# Nanobody variants against a nuclear transport factor 2 family protein

The starting design is a 124-residue nanobody modelled against a nuclear transport factor 2 family protein from Actinomycetota, with all three CDR loops meeting the target.

Target sequence: MTTHTAFDLARFTRATEERDARALLEAYAEDAEVRIVDRNNPPRTPQVLKGREAIRPWLEDTYSRDMTHHVVDPVVGGDRVALTTLCRYPDGTNVHCACTAELSDGLITRQTVVQVWDE

Starting nanobody: QVQLQESGGGLVQAGGSLRLSCATSTHLLDYYDMAWFRQAPGKEREFVAVLRGSNGRTDYANSVKNRFTISRDNAKNTVYLQMNSLKPEDTAVYYCAAGFGFSPGIKRKDVSNWGQGTQVTVSS

A model of the two together, with the target as the first chain:
Amino acid sequence: MTTHTAFDLARFTRATEERDARALLEAYAEDAEVRIVDRNNPPRTPQVLKGREAIRPWLEDTYSRDMTHHVVDPVVGGDRVALTTLCRYPDGTNVHCACTAELSDGLITRQTVVQVWDE
Amino acid sequence: QVQLQESGGGLVQAGGSLRLSCATSTHLLDYYDMAWFRQAPGKEREFVAVLRGSNGRTDYANSVKNRFTISRDNAKNTVYLQMNSLKPEDTAVYYCAAGFGFSPGIKRKDVSNWGQGTQVTVSS
Repeated sequence: MTTHTAFDLARFTRATEERDARALLEAYAEDAEVRIVDRNNPPRTPQVLKGREAIRPWLEDTYSRDMTHHVVDPVVGGDRVALTTLCRYPDGTNVHCACTAELSDGLITRQTVVQVWDE
Repeated sequence: QVQLQESGGGLVQAGGSLRLSCATSTHLLDYYDMAWFRQAPGKEREFVAVLRGSNGRTDYANSVKNRFTISRDNAKNTVYLQMNSLKPEDTAVYYCAAGFGFSPGIKRKDVSNWGQGTQVTVSS
């Protein structure tokens, strides 16, 4: 019996909030692309991470920081997911990350992150 | 984690120049934001310079603008800090750092991947 694998939002959310970079990486297709747009990476020159080999160190760095993460407002529909992650450093600095992603066979194939933070 | 090894520090007179090197263990250097921080005696580690991996943009602390230049050589997997017009207040241990999302306001607590540091001493 062959089943189509749906995107596992609960697992993604748990991995995010538990800072589990290895589990998070499993949500990405091998050839997935992540585009990051923020103050340091404006829309004309975003940060682009191509493939798991580039995504892995990004996840490992991000989730090794002493920062909390809370996933809010997720929407999963068809071949898309959207969610917001509210992040906070111990000194009170907040980071607000809006994420949209394209899915294939339950895996992220293309993700855009738009983020802002306190000054 | 990427291994980082700084070199090139030493004693120099005010007005002089030094070039610091940071050898890295990664062939994917141009995906990382690479940065230099420094720590003077009795002070917290402070940001000096960053080179953004994906778009090549650089930013500098105000105290070093127009005097310091960060660069990289992808063939050698090495990042550099060219320090010109050195002042006694530039005396510090200089640390290489690798990661993502370094901004001028990011403090030491936001970095999890450091080199061991190299001493720069500027005499008056």

Numbering is sequential along each chain, not by an antibody scheme. In CDR1, L28 rests on target E53, Y31 on target L49 and A54, and Y32 on target P57. CDR2 lies along the target's N40 to Q47 stretch. In CDR3, F100 sits against target helix residues P57, W58 and D61, and K109 forms a salt bridge with target D91. All structures here are predictions, and the binding outcomes are computed from their interfaces rather than measured.

Variant 1. Replacing R with L at position 52, in CDR2, gives higher predicted affinity than the start. Arginine hydrogen-bonds to target N40, while leucine only rests against it. CDR3 gains backbone hydrogen bonds to target N40 and R65, so the smaller, neutral side chain may let the loops settle better. This variant becomes the incumbent.

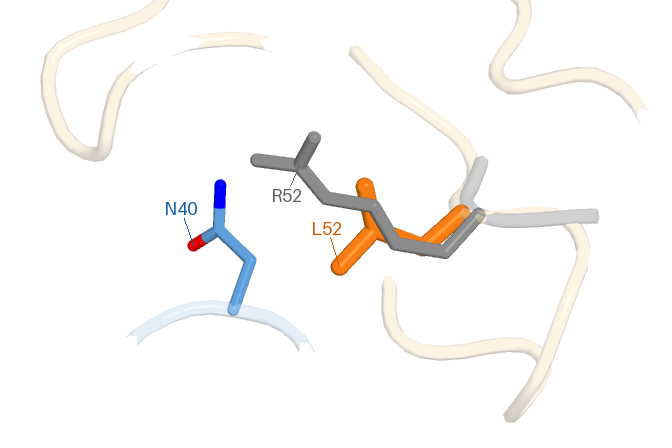
R to L at position 52 beside target N40, with the old side chain gray, the new one orange and the target blue. Throughout, dashed lines are the polar contacts of just the one model drawn; a bond that most other predictions lack is treated as absent in the text.

Variant 2. N to L at position 55 ranks lower than the incumbent. Both side chains touch target T45, but leucine cannot reproduce asparagine's hydrogen bond to the backbone of target N40. New bonds from binder S54 apparently do not compensate.

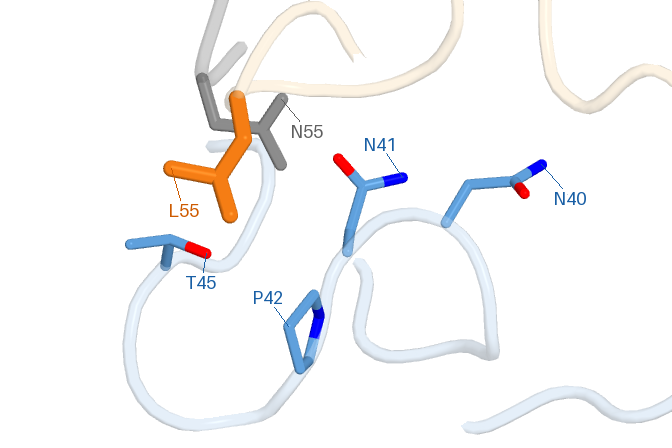
N to L at position 55, with target N40, N41, P42 and T45.

Variant 3. S to Y at position 112, in CDR3, is predicted to be very harmful. Contacts shift from target D61 and S64 to target R65 and D66, and binder G101 and S103 lose backbone hydrogen bonds. The bulky ring may displace the loop.

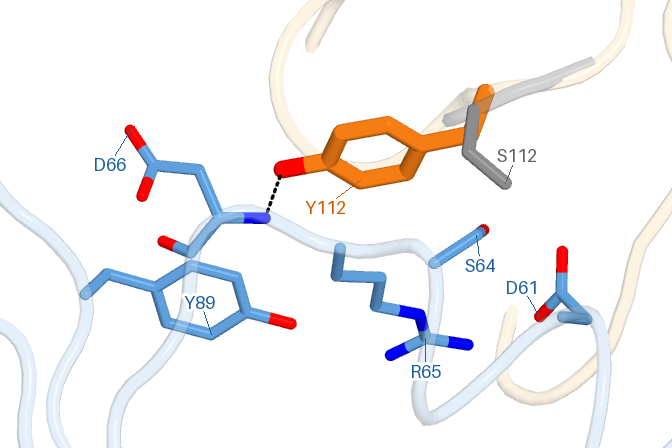
S to Y at position 112, with target D61, S64, R65 and D66.

Variant 4. With Y to L at position 31 and D to N at position 33, predicted affinity is higher. Leucine keeps tyrosine's contacts with target Q47, L49 and A54, while position 33 goes from grazing target Q47 to having no lasting partner. These contacts do not explain the gain. Both replacements are carried forward.

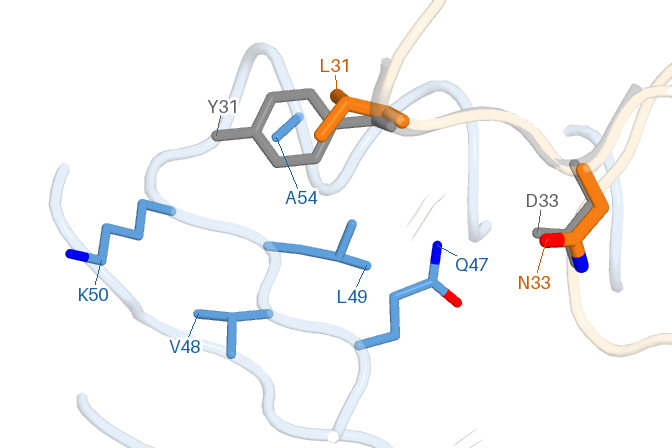
Y to L at position 31 and D to N at position 33, near target Q47, L49 and A54.

Variant 5. Combining R to K at position 57, G to S at position 99 and G to K at position 105 lowers predicted affinity. S99 gains a hydrogen bond to target R65, but F100 loses its backbone bond there, and K57 lacks arginine's bond to target N40. Position 105 stays unengaged. The individual effects cannot be separated.

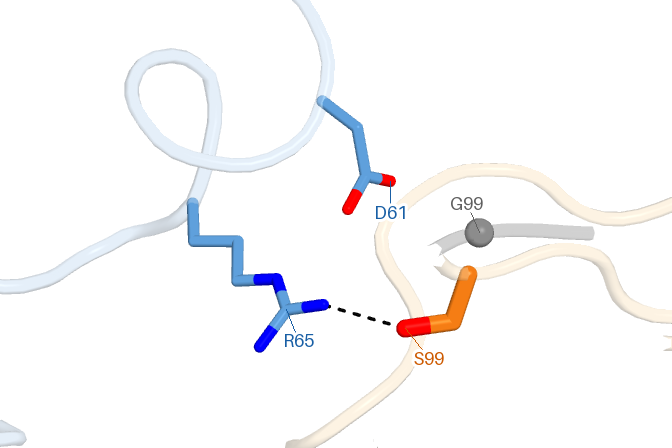
G to S at position 99, with target D61 and R65.

Variant 6. L to Y at position 31 with I to A at position 106 is predicted to be harmful. Position 31 keeps its partners, while a faint contact between position 106 and target N40 disappears, as does the F100 backbone bond to target R65. Isoleucine may help shape CDR3, though it is not tested alone.

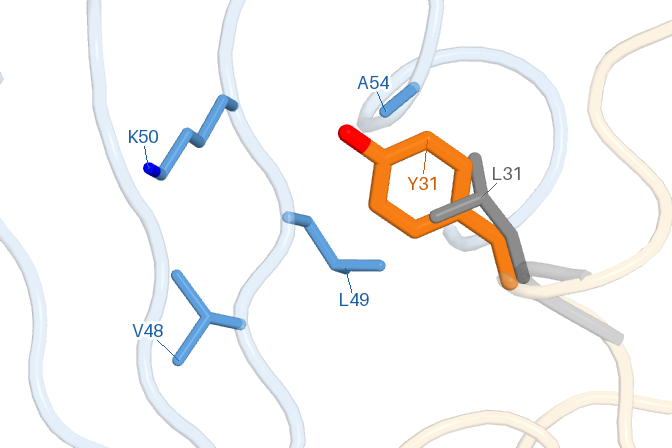
L to Y at position 31, with target V48, L49, K50 and A54.

Variant 7. Predicted affinity is lower with S to E at position 103. Serine lies against target W117 and bonds through its backbone to target N40, whereas glutamate only skims both. A longer, charged side chain seems to fit poorly beside the tryptophan ring.

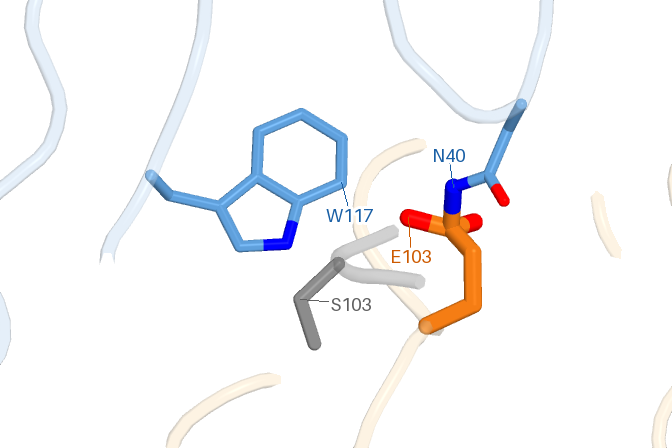
S to E at position 103, with target N40 and W117.

Variant 8. G to D at position 101 with F to L at position 102 is predicted to be harmless, ranking about level with the incumbent. D101 gains a salt bridge to target R65 and a hydrogen bond to target Q115, but approaches the acidic target residues D38 and D61. Attraction and repulsion may cancel. Position 102 keeps its backbone bond to target N40. Neither replacement is retained.

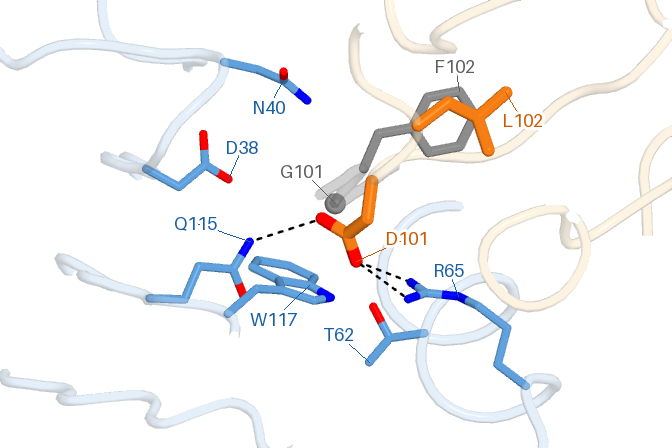
G to D at position 101 and F to L at position 102, with target D38, N40, R65 and Q115.

Variant 9. L to Y at position 52 together with D to N at position 110 ranks far lower. Y52 adds a hydrogen bond to target N40, and position 110 trades a backbone bond to target R65 for a bond to target Y89. Binder F100, S103 and P104 also lose contacts, suggesting a CDR3 shift that either replacement could cause.

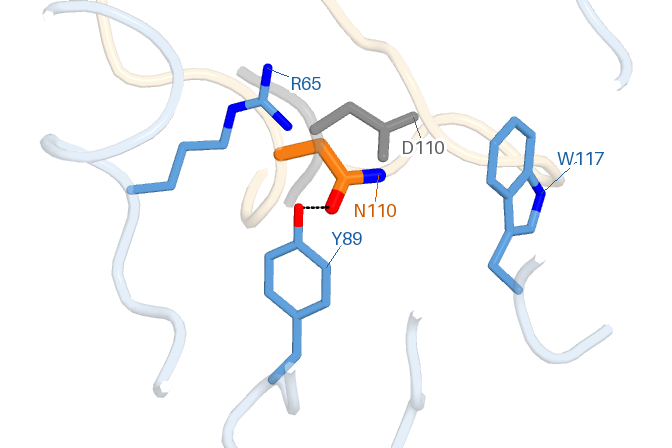
D to N at position 110, with target R65, Y89 and W117.

Variant 10. With S to A at position 54, F to Y at position 100 and S to G at position 112, predicted affinity is much lower. The respective hydrogen bonds to target N41, R65 and D61 disappear. Y100 reaches target L49, but the combined polar losses plausibly outweigh that contact.

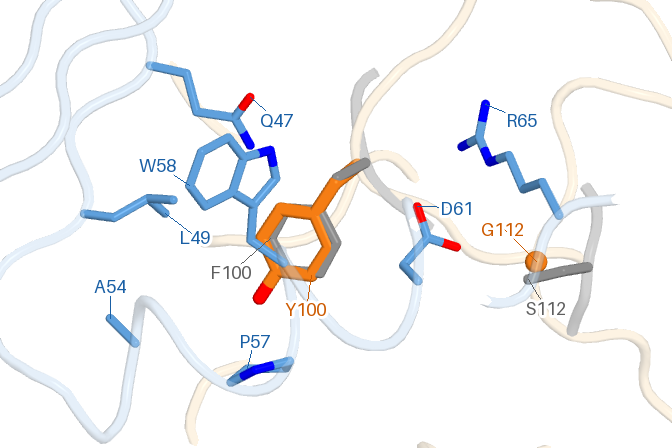
F to Y at position 100 and S to G at position 112, with target L49, P57, W58, D61 and R65.

Variant 11. R to H at position 57, F to W at position 102 and S to K at position 112 are together predicted to be helpful. H57 gives up the hydrogen bond to target N40, while W102 keeps its backbone bond there. K112 leans on target S64 instead of bonding to target D61, and binder D110 gains a bond to target Y89. That bond may contribute, but no single replacement can be credited. All three enter the incumbent.

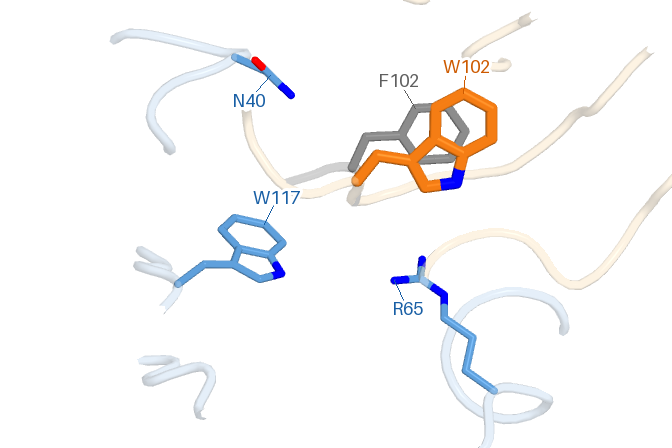
F to W at position 102, with target N40, R65 and W117.

Variant 12. L to A at position 52 ranks lower. Leucine's contact with target N40 vanishes and the other contacts hold, so alanine is probably too short to reach this loop.

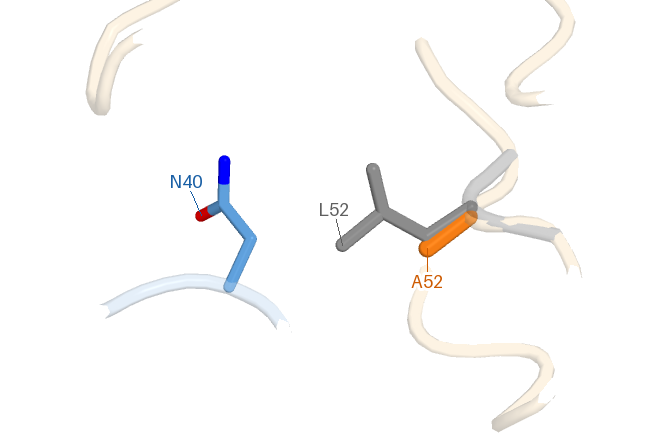
L to A at position 52, with target N40.

Variant 13. Y to D at position 32 gives far lower predicted affinity. Tyrosine only brushes target P57, yet the variant cannot be placed reliably on the target. The ring may support the binder's loops, or the acidic target helix may repel aspartate, but neither explanation is established.

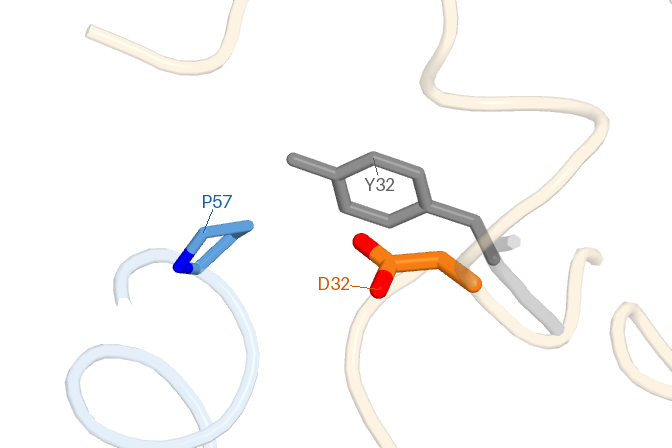
Y to D at position 32 near target P57, with the variant overlaid on the earlier design's pose.

Variant 14. S to M at position 103, P to W at position 104 and D to Y at position 110 are jointly predicted to be very harmful. The larger side chains still touch target W117, R39 and Y89, respectively. However, hydrogen bonds to target N40, R65 and Y89 are lost, and position 104 leaves target W117. Bulk appears a poor substitute for those interactions.

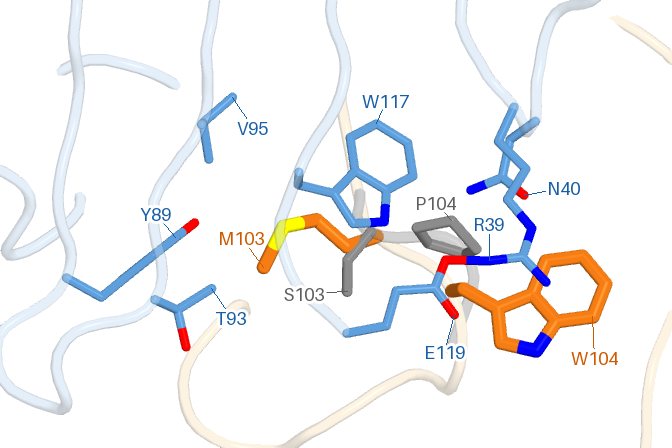
S to M at position 103 and P to W at position 104, with target R39, N40, Y89 and W117.

Variant 15. Pairing L to I at position 31 with G to H at position 99 ranks far lower. Both positions keep their contacts, but binder G101 and S103 lose backbone bonds and K109 no longer lies against target D91. Histidine may strain CDR3, although an effect of isoleucine cannot be excluded.

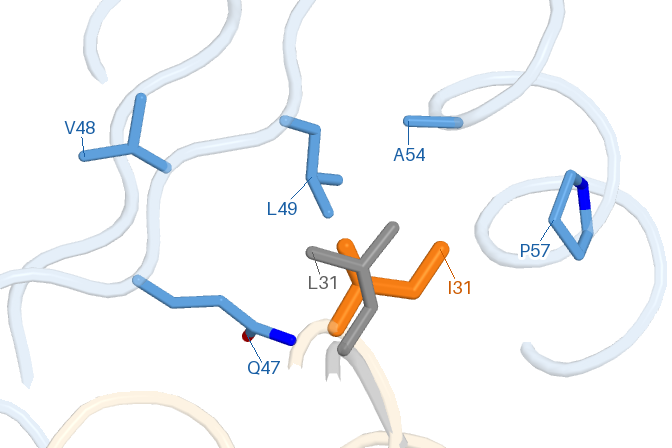
L to I at position 31, with target Q47, L49, A54 and P57.

Variant 16. L to Y at position 31, made alone, leaves predicted affinity about the same. Either residue covers target L49 and A54 and bonds through its backbone to target Q47. This points to positions 33 and 106 as the likelier causes in variants 4 and 6, though the background differs. The incumbent keeps leucine.

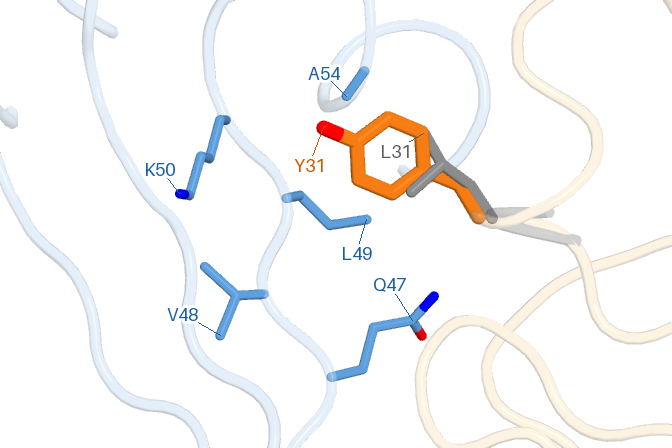
L to Y at position 31, with target Q47, L49 and A54.

The best design is variant 11, which carries L31, N33, L52, H57, W102 and K112. It ranks far higher than the start, and its interface is predicted with confidence.

Final nanobody: QVQLQESGGGLVQAGGSLRLSCATSTHLLDLYNMAWFRQAPGKEREFVAVLLGSNGHTDYANSVKNRFTISRDNAKNTVYLQMNSLKPEDTAVYYCAAGFGWSPGIKRKDVKNWGQGTQVTVSS

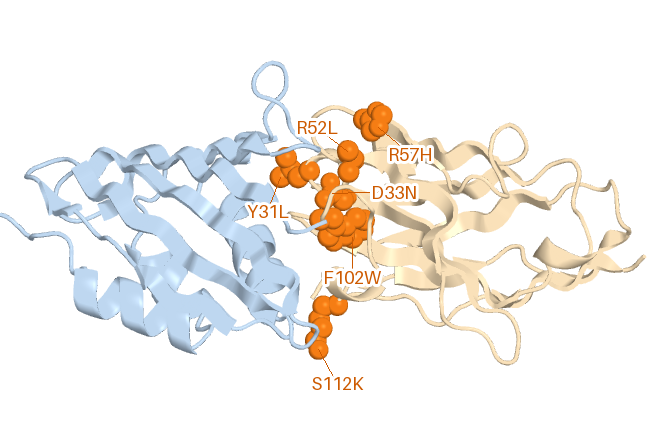
The final complex, with the target pale blue, the binder pale orange and side chains that differ from the start as orange spheres.

Against this target, the predictions favor a CDR3 whose backbone bonds to target N40, D61 and R65. Around those bonds, aromatic F100 meets the target helix, compact S103 and P104 meet target W117, positive K109 pairs with target D91, and D110 bonds to target Y89. In CDR2, they favor a medium hydrophobic side chain at position 52 against target N40 and a hydrogen-bonding one at position 55. In CDR1, either leucine or tyrosine at position 31 suits the target's L49 and A54 patch.

The predictions disfavor aspartate at position 32, alanine at 52, leucine at 55, glutamate at 103 and tyrosine at 112. On the weaker evidence of combined replacements, they also favor keeping binder G99 and I106 and avoiding extra bulk at positions 103, 104 and 110.